# Mutating a nanobody against a bacterial glutaredoxin

The nanobody covered a patch of bacterial glutaredoxin where short strands meet neighboring helices and loops. This surface mixes hydrophobic side chains with charged ones and exposed backbone groups.

Target sequence: MDVNERIKAVLAEHPIVLFMKGTPEFPMCGFSSRAAQALNESHAQFHAVNVLADPEIRAALPHYANWPTFPQLFIQGELIGGCDIVEDLKASGELARMAADVAGASHA

Starting binder sequence: QVQLVETGGGLVQPGGSLRLSCTASGFTKYPLSEHWVRQAPGKGLEWLSGINLTNGMIFYADSVKGRFTISRDNAKNTLYLQMNSLQPDDTAVYFCAKDYGFTRPSRFGYWGQGTQVTVSS

Here is the predicted structure of the unmutated complex.
């Protein structure tokens, strides 16, 4: 299966996706840990993809998103940013607003 | 205080061109996406084009692809829409908008006041 189609499928299935090294429970990188923590503290419901467990996605995602590093946060299928951007959004309160907007739109 | 100001609207003949500008101020770092949206008389919002400022990716609605071009001058913090081959049904108020992703236009967090474009002989 084409790895780009696998990435699109994950983004279509989940409104908020964090591609990270490790899991939110067991992060394997400080940047990934900080991004996951920012989402948790913003009360965001998100799906995590552990790129250490999926080498094809890890290799493809930087080209797919035109973004070279991990973690990568996506909302509604669009790249928001990496750790520094996610933390800035958390500090300004915008991350919580963005997460609430997506939850309202989804009506889960 | 955040502000978006559109300029460049006006009256134009069918087949003509206009370039719209949107200057942003008061934003410190975010939001991460910028858009052009229009509203024709008596109609709902129609998303036209957008740019993701994080990764530079650009998108167009099928209705304007090939005729409209979005661009940005980062030094001037100004978003542009070059509109070519304008027809009477392009008559609308044109807005710039900013948000953190590509959602429905009714959910964009920041809007300009709009600029009128009228295409008629």
């Amino acid at each position: 299966m084409d790895v780009n189609e696998r990435i699109k499928a994950v983004l279509a299935e989940h409104p908020i996706v964090l591609f990270m090294k490790g899991t939110p429970e067991f992060p394997m990188c400080g940047f990934s840990s900080r991004a996951a923590q920012a989402l948790n503290e913003s009360h965001a419901q998100f799906h995590a993809v552990n790129v250490l467990a999926d080498p094809e996605i890890r290799a493809a995602l930087p080209h797919y998103a035109n973004w070279p590093t991990f973690p990568q946060l996506f909302i509604q299928g669009e790249l928001i940013g990496g750790c520094d951007i996610v933390e800035d959004l958390k500090a300004s309160g915008e991350l919580a607003r963005m997460a609430a907007d997506v939850a309202g739109a989804s009506h889960a | 205080q955040v502000q978006l100001v559109e300029t460049g609207g006006g009256l134009v003949q069918p087949g003509g061109s206009l370039r719209l500008s949107c200057t942003a101020s008061g934003f410190t770092k975010y939001p991460l996406s910028e858009h052009w949206v229009r509203q024709a008389p008596g109609k709902g919002l129609e998303w036209l084009s957008g740019i993701n400022l994080t990764n530079g990716m650009i998108f167009y609605a099928d209705s304007v692809k090939g005729r409209f071009t979005i661009s940005r001058d980062n030094a001037k913090n100004t978003l542009y829409l070059q509109m070519n081959s304008l027809q009477p049904d392009d008559t609308a108020v044109y807005f710039c908008a900013k948000d953190y992703g590509f959602t429905r236009p009714s959910r964009f967090g920041y809007w300009g006041q709009g600029t009128q474009v009228t295409v008629s002989s």

Every structure and effect described here came from computational prediction, not measurement. Residues are numbered sequentially along each chain, not by an antibody scheme. All mutations were in the binder, and each trial was built on and compared with the current lead, initially the starting design.

Trial 1. M57R replaced a CDR2 methionine that only grazed the target's Y64. With this mutation, the binder was predicted to bind about as before, and the current lead stayed. The variant could not be placed reliably on the target, so the arginine's contacts were unknown.

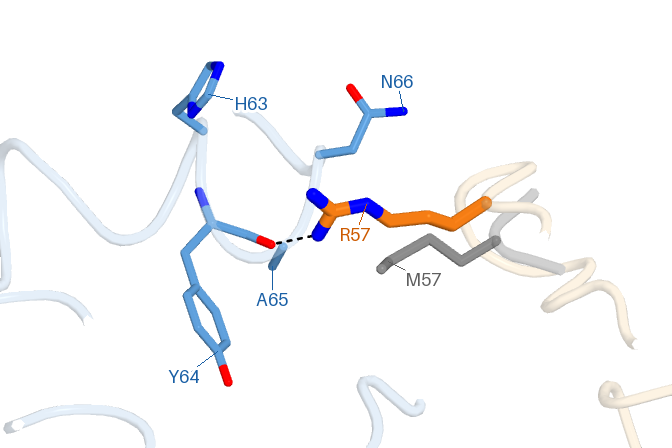
M57R beside target H63, Y64, A65 and N66, with the old side chain gray, the new one orange and target residues blue. In every panel, a dashed line is a polar contact in that particular model; the text follows the consensus of the predictions, so the two can differ.

Trial 2. T54V, D99S and R107Y came together. In CDR2, T54 lay against target W67, L79 and I80 and hydrogen-bonded to the I80 backbone. In CDR3, D99 formed a salt bridge with target R97, while R107 brushed D101 and A105. The predicted binding outlook was neutral, and none was kept. Valine lost the hydrogen bond but added target I85, serine made no lasting contact, and tyrosine met Q76. Binder F102 moved from target E78 to I75, Q76 and V102, so added packing may have offset the lost polar bonds.

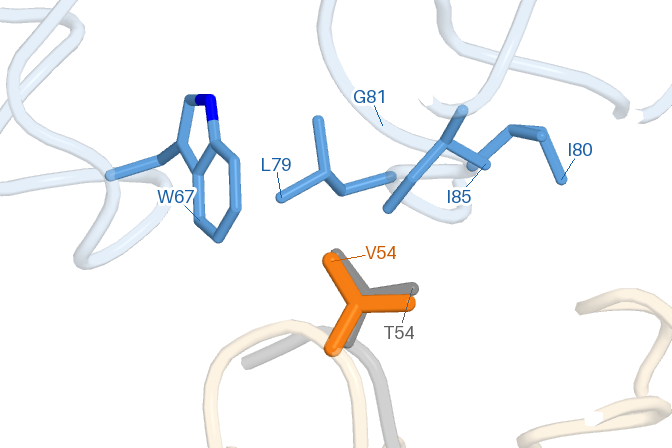
T54V among target W67, L79, I80 and I85.

Trial 3. Y30L changed a CDR1 tyrosine that rested on target I85, D88 and L89 and hydrogen-bonded to D88. The mutation left the binder about as potent in modeled binding as the current lead, and was set aside. Leucine found no stable partner, but binder K29 gained packing against target D88, perhaps compensating.

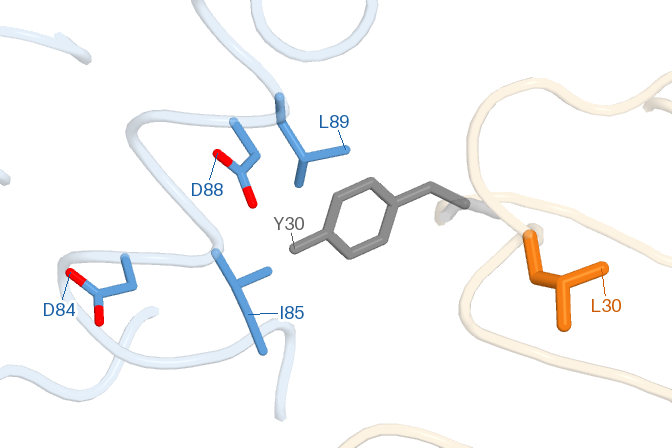
Y30L near target I85, D88 and L89.

Trial 4. Y100R replaced a CDR3 ring nestled against target L89, E94, R97 and M98. Modeling suggested that the binder lost affinity, so tyrosine stayed. No dependable structure emerged, but a flexible cation plausibly suited this partly hydrophobic patch poorly, especially beside the target's positive R97.

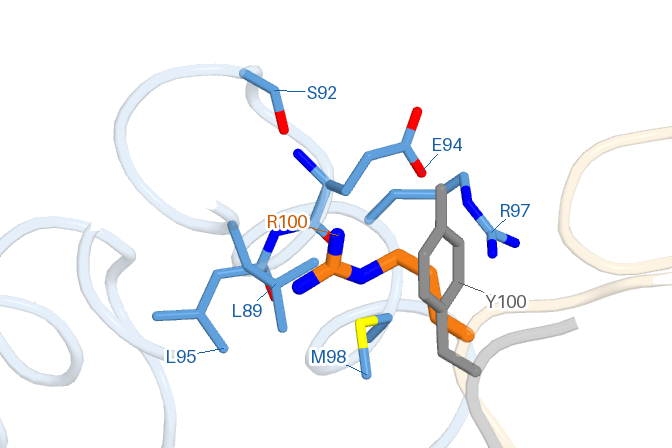
Y100R laid onto the earlier pose, near target L89, E94, R97 and M98.

Trial 5. L32W in CDR1 accompanied F102Y and T103R in CDR3. L32 had contacted target I80, F102 had leaned on E78, and T103 had skimmed Q76. With these mutations, the binder was predicted to bind more avidly, and it became the current lead. Tryptophan held no steady contact, tyrosine lay against target Q76, and arginine just reached E78. Binder P31 gained target L89, while binder T54 lost its packing on I80. These scattered changes did not single out a cause.

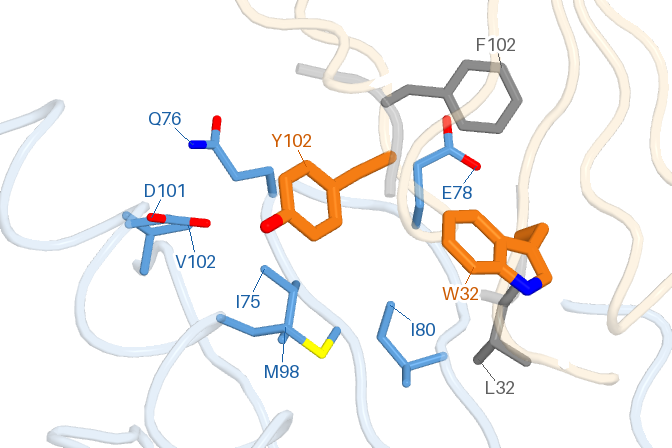
F102Y and L32W with target residues including Q76, E78 and I80.

Trial 6. R103H exchanged the new arginine, which had only marginal contact with target E78. The computed binding outlook was neutral, and arginine was retained. Histidine hydrogen-bonded to E78, a bond that may have been worth little because surface polar groups can also bond with water.

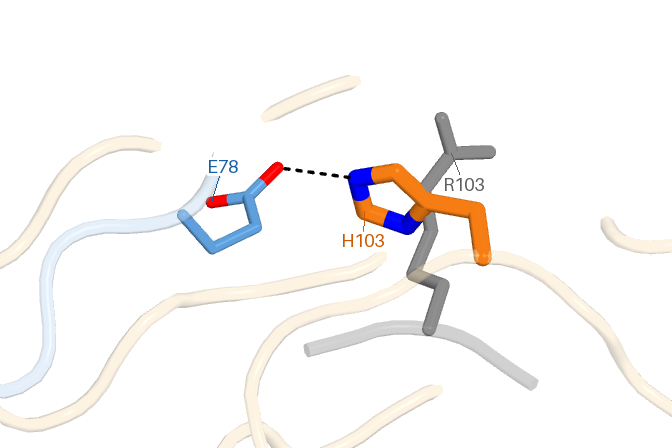
R103H beside target E78.

Trial 7. Y30F, N55D and R107K spanned all three CDRs. Y30 now rested on target I85, and R107 grazed D101. N55 hydrogen-bonded to the target's A65 backbone, shared a backbone hydrogen bond with N66, and lay against N66 and L79. The set rendered the binder far less potent in predicted binding and was dropped. Its placement was uncertain and no mutation was isolated, but N55D was a reasonable suspect: aspartate adds a charge and lacks the amide that can donate a hydrogen bond to a backbone carbonyl.

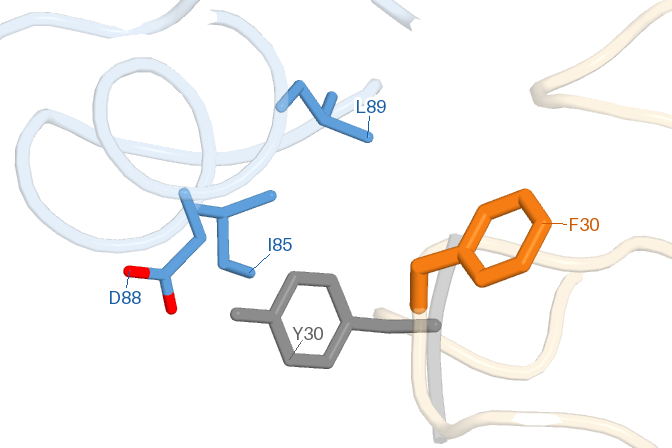
Y30F laid onto the earlier pose, near target I85, D88 and L89.

Trial 8. W32L restored leucine in place of a CDR1 tryptophan that had no consistent target contact. Modeling suggested that the binder gained affinity, making this the current lead. Leucine had no steady contact either, but binder S33 and the G101 backbone gained hydrogen bonds to target E78, and binder D99 regained its salt bridge with R97. Binder P31 and Y102 released target L89 and Q76, respectively. The smaller side chain probably acted indirectly, letting the loops settle differently.

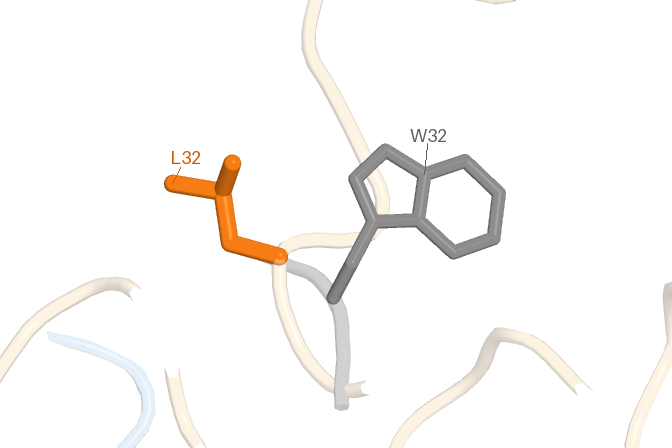
W32L, with no target residue close enough to draw.

Trial 9. G101I added a branched side chain to the CDR3 glycine whose backbone bonded to target E78. With it, the binder was expected to bind less avidly, so glycine stayed. Isoleucine reached target M98, but the E78 bonds from this position and binder S33 disappeared, as did binder M57's packing on target A65. The loop may have needed glycine's small size or flexibility.

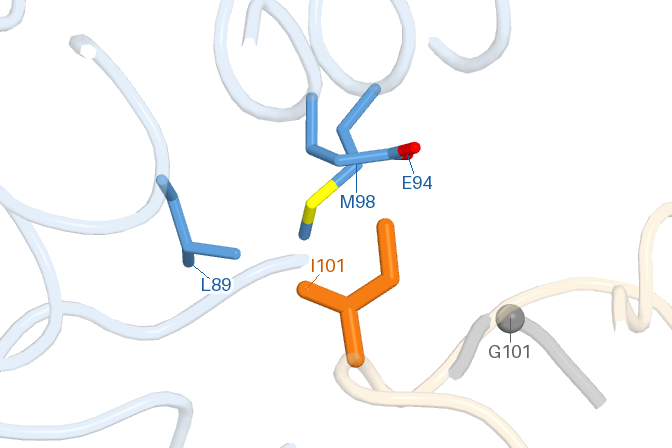
G101I near target L89, E94 and M98, with the old binder laid onto the new pose.

Trial 10. S33T added a methyl group to the CDR1 serine that hydrogen-bonded to target E78. The predicted binding outlook was negative, and serine was kept. Threonine made no lasting contact, and binder G101 also lost its bond to E78. Binder Y102 gained target Q76 and V102, and R103 formed a salt bridge with E78, but these apparently did not repay the two lost hydrogen bonds.

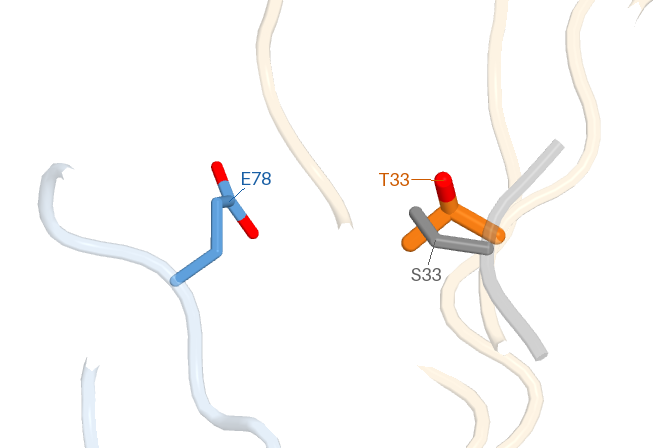
S33T beside target E78.

Trial 11. Y102D, R103K and Y110N all fell in CDR3. Y102 had brushed target E78, R103 had lain along Q76 and bonded to its backbone, and Y110 had hydrogen-bonded to E94. Together they rendered the binder much less potent in computed binding, and the current lead stood. No trustworthy pose was available. Removing two rings and placing an acid near target E78 could both have hurt, but the effects could not be separated.

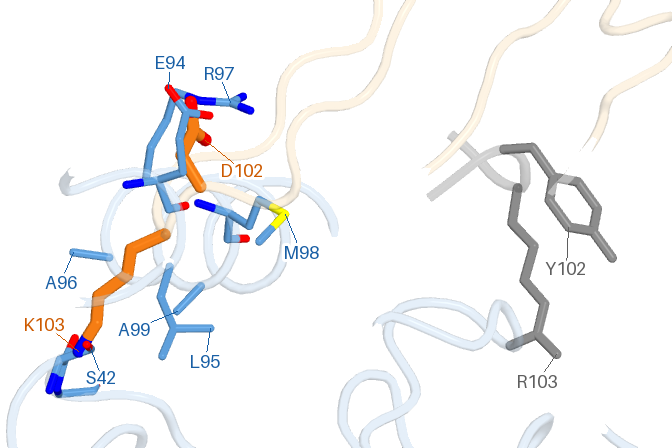
R103K and Y102D laid onto the earlier pose, with target residues including E94, R97 and M98.

Trial 12. D99S, Y100F and R104G also altered CDR3. D99 had paired with target R97, Y100 had contacted I80 and M98, and R104 had touched Q76 and A105, bonding to the latter's backbone. Modeling suggested that the binder lost affinity, and the set was discarded. The binder shifted, with phenylalanine against target L89 and M98, neither serine nor glycine holding a contact, and binder G101 losing its bond to E78. Shedding several polar links at once may have loosened the loop.

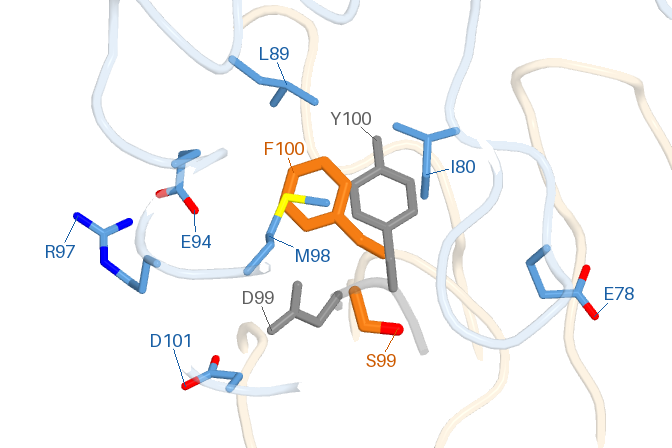
Y100F and D99S near target I80, L89, R97 and M98.

Trial 13. K29Y, N52H and R103N changed one residue in each CDR. K29 had formed a salt bridge with target D88, N52 had hydrogen-bonded to E78 and the L79 backbone, and R103 had held Q76. With these mutations, the binder was predicted to bind far less avidly, and none was carried forward. The complex was too uncertain to read, though disturbing three polar attachments together offered a plausible explanation.

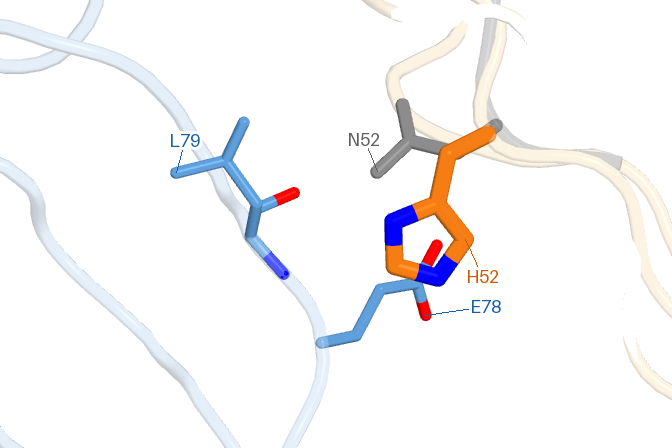
N52H laid onto the earlier pose, beside target E78 and L79.

Trial 14. M57Y replaced the CDR2 methionine, which by now rested on target A65 and N66. The modeled binding outlook was positive, and the variant became the current lead. Tyrosine kept that packing and added hydrogen bonds to the backbone of target H63 and Y64. Its rigid ring probably held the hydroxyl within reach of those groups.

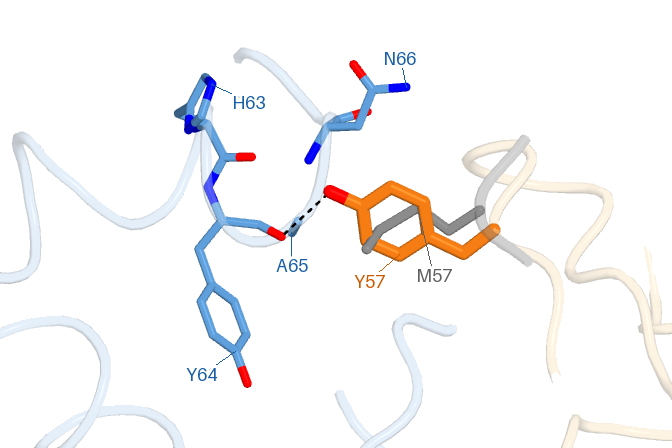
M57Y beside target H63, Y64, A65 and N66.

Trial 15. Y102F removed the hydroxyl from the CDR3 ring lying against target Q76. It rendered the binder far less potent in predicted binding, so tyrosine stayed. Phenylalanine sat against target E78, and binder R103 gained a salt bridge with D101. Binder Y30 lost target S92, and binder Y100 lost I75 and V102. In this setting, the nonpolar ring seemed to have settled beside an acid at the cost of packing elsewhere.

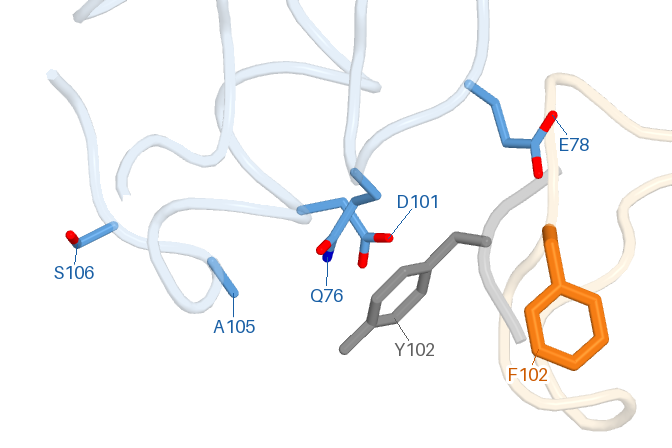
Y102F near target Q76, E78 and D101.

Trial 16. Y57A, D99G and Y102F were combined. Y57 had contacted the target from H63 to N66, D99 had paired with R97, and Y102 had leaned on Q76. Modeling suggested that the binder gained affinity, and all three were kept. Alanine and glycine made no steady contacts, but phenylalanine now nestled among target I75, Q76, I80, M98 and V102. Binder Y30 traded target S92 and E94 for I85 and a hydrogen bond to D88, binder F59 gained E78, and binder P31 lost I85. Glycine may have freed CDR3 to seat the ring, although its role could not be separated from that of Y57A.

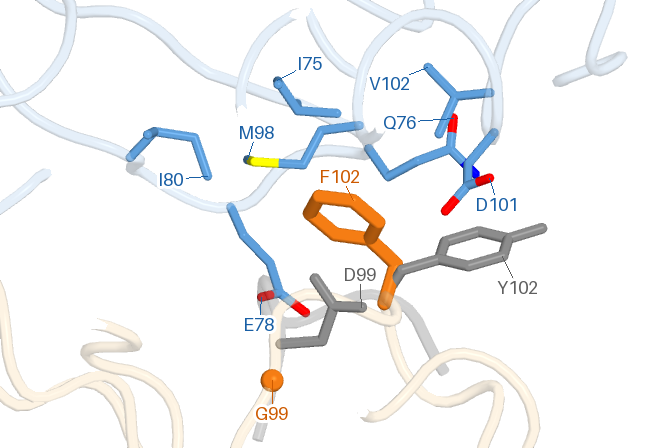
Y102F and D99G with target I75, Q76, I80, M98 and V102.

The design from trial 16 was the best overall, with far better predicted binding than the start and a confidently modeled interface. Its net mutations were M57A, D99G and T103R.

Final binder sequence: QVQLVETGGGLVQPGGSLRLSCTASGFTKYPLSEHWVRQAPGKGLEWLSGINLTNGAIFYADSVKGRFTISRDNAKNTLYLQMNSLQPDDTAVYFCAKGYGFRRPSRFGYWGQGTQVTVSS

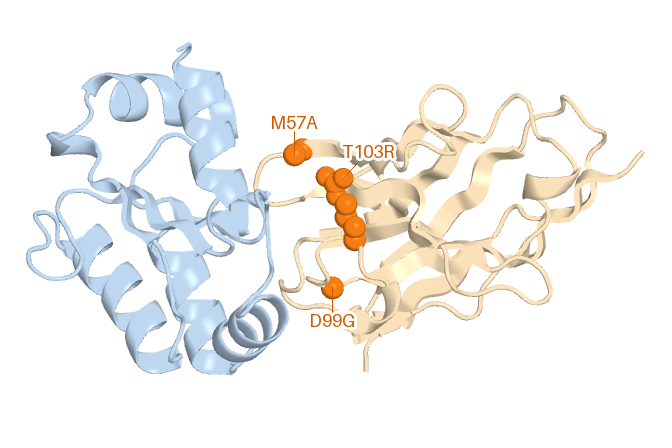
The final complex, with the target pale blue, the binder pale orange and side chains that differ from the start as orange spheres.

The predictions favored a binder that put aromatic rings on the target's hydrophobic patches and polar groups around them. In CDR3, F102 covered the patch around target I75, I80, M98 and V102, while Y100 lay on M98 and made a backbone hydrogen bond to R97. Binder R103 paired with target E78, although histidine had served equally in an earlier lead. In CDR2, the small amides N52 and N55 bonded to the target backbone at L79 and A65, flanked by binder T54 on W67 and F59 on E78. In CDR1, Y30 covered target I85, D88 and L89, though leucine had been tolerated there.

The predictions disfavored arginine at binder position 100 and extra bulk at 32, 33 and 101. They also went against the combinations that replaced the CDR2 asparagines or removed several CDR3 contacts without new packing to compensate. Preferences at 57 and 102 depended on the rest of the binder: tyrosine at 57 helped alone yet proved dispensable, and phenylalanine at 102 was favored over tyrosine only in the combination where it reached the hydrophobic patch.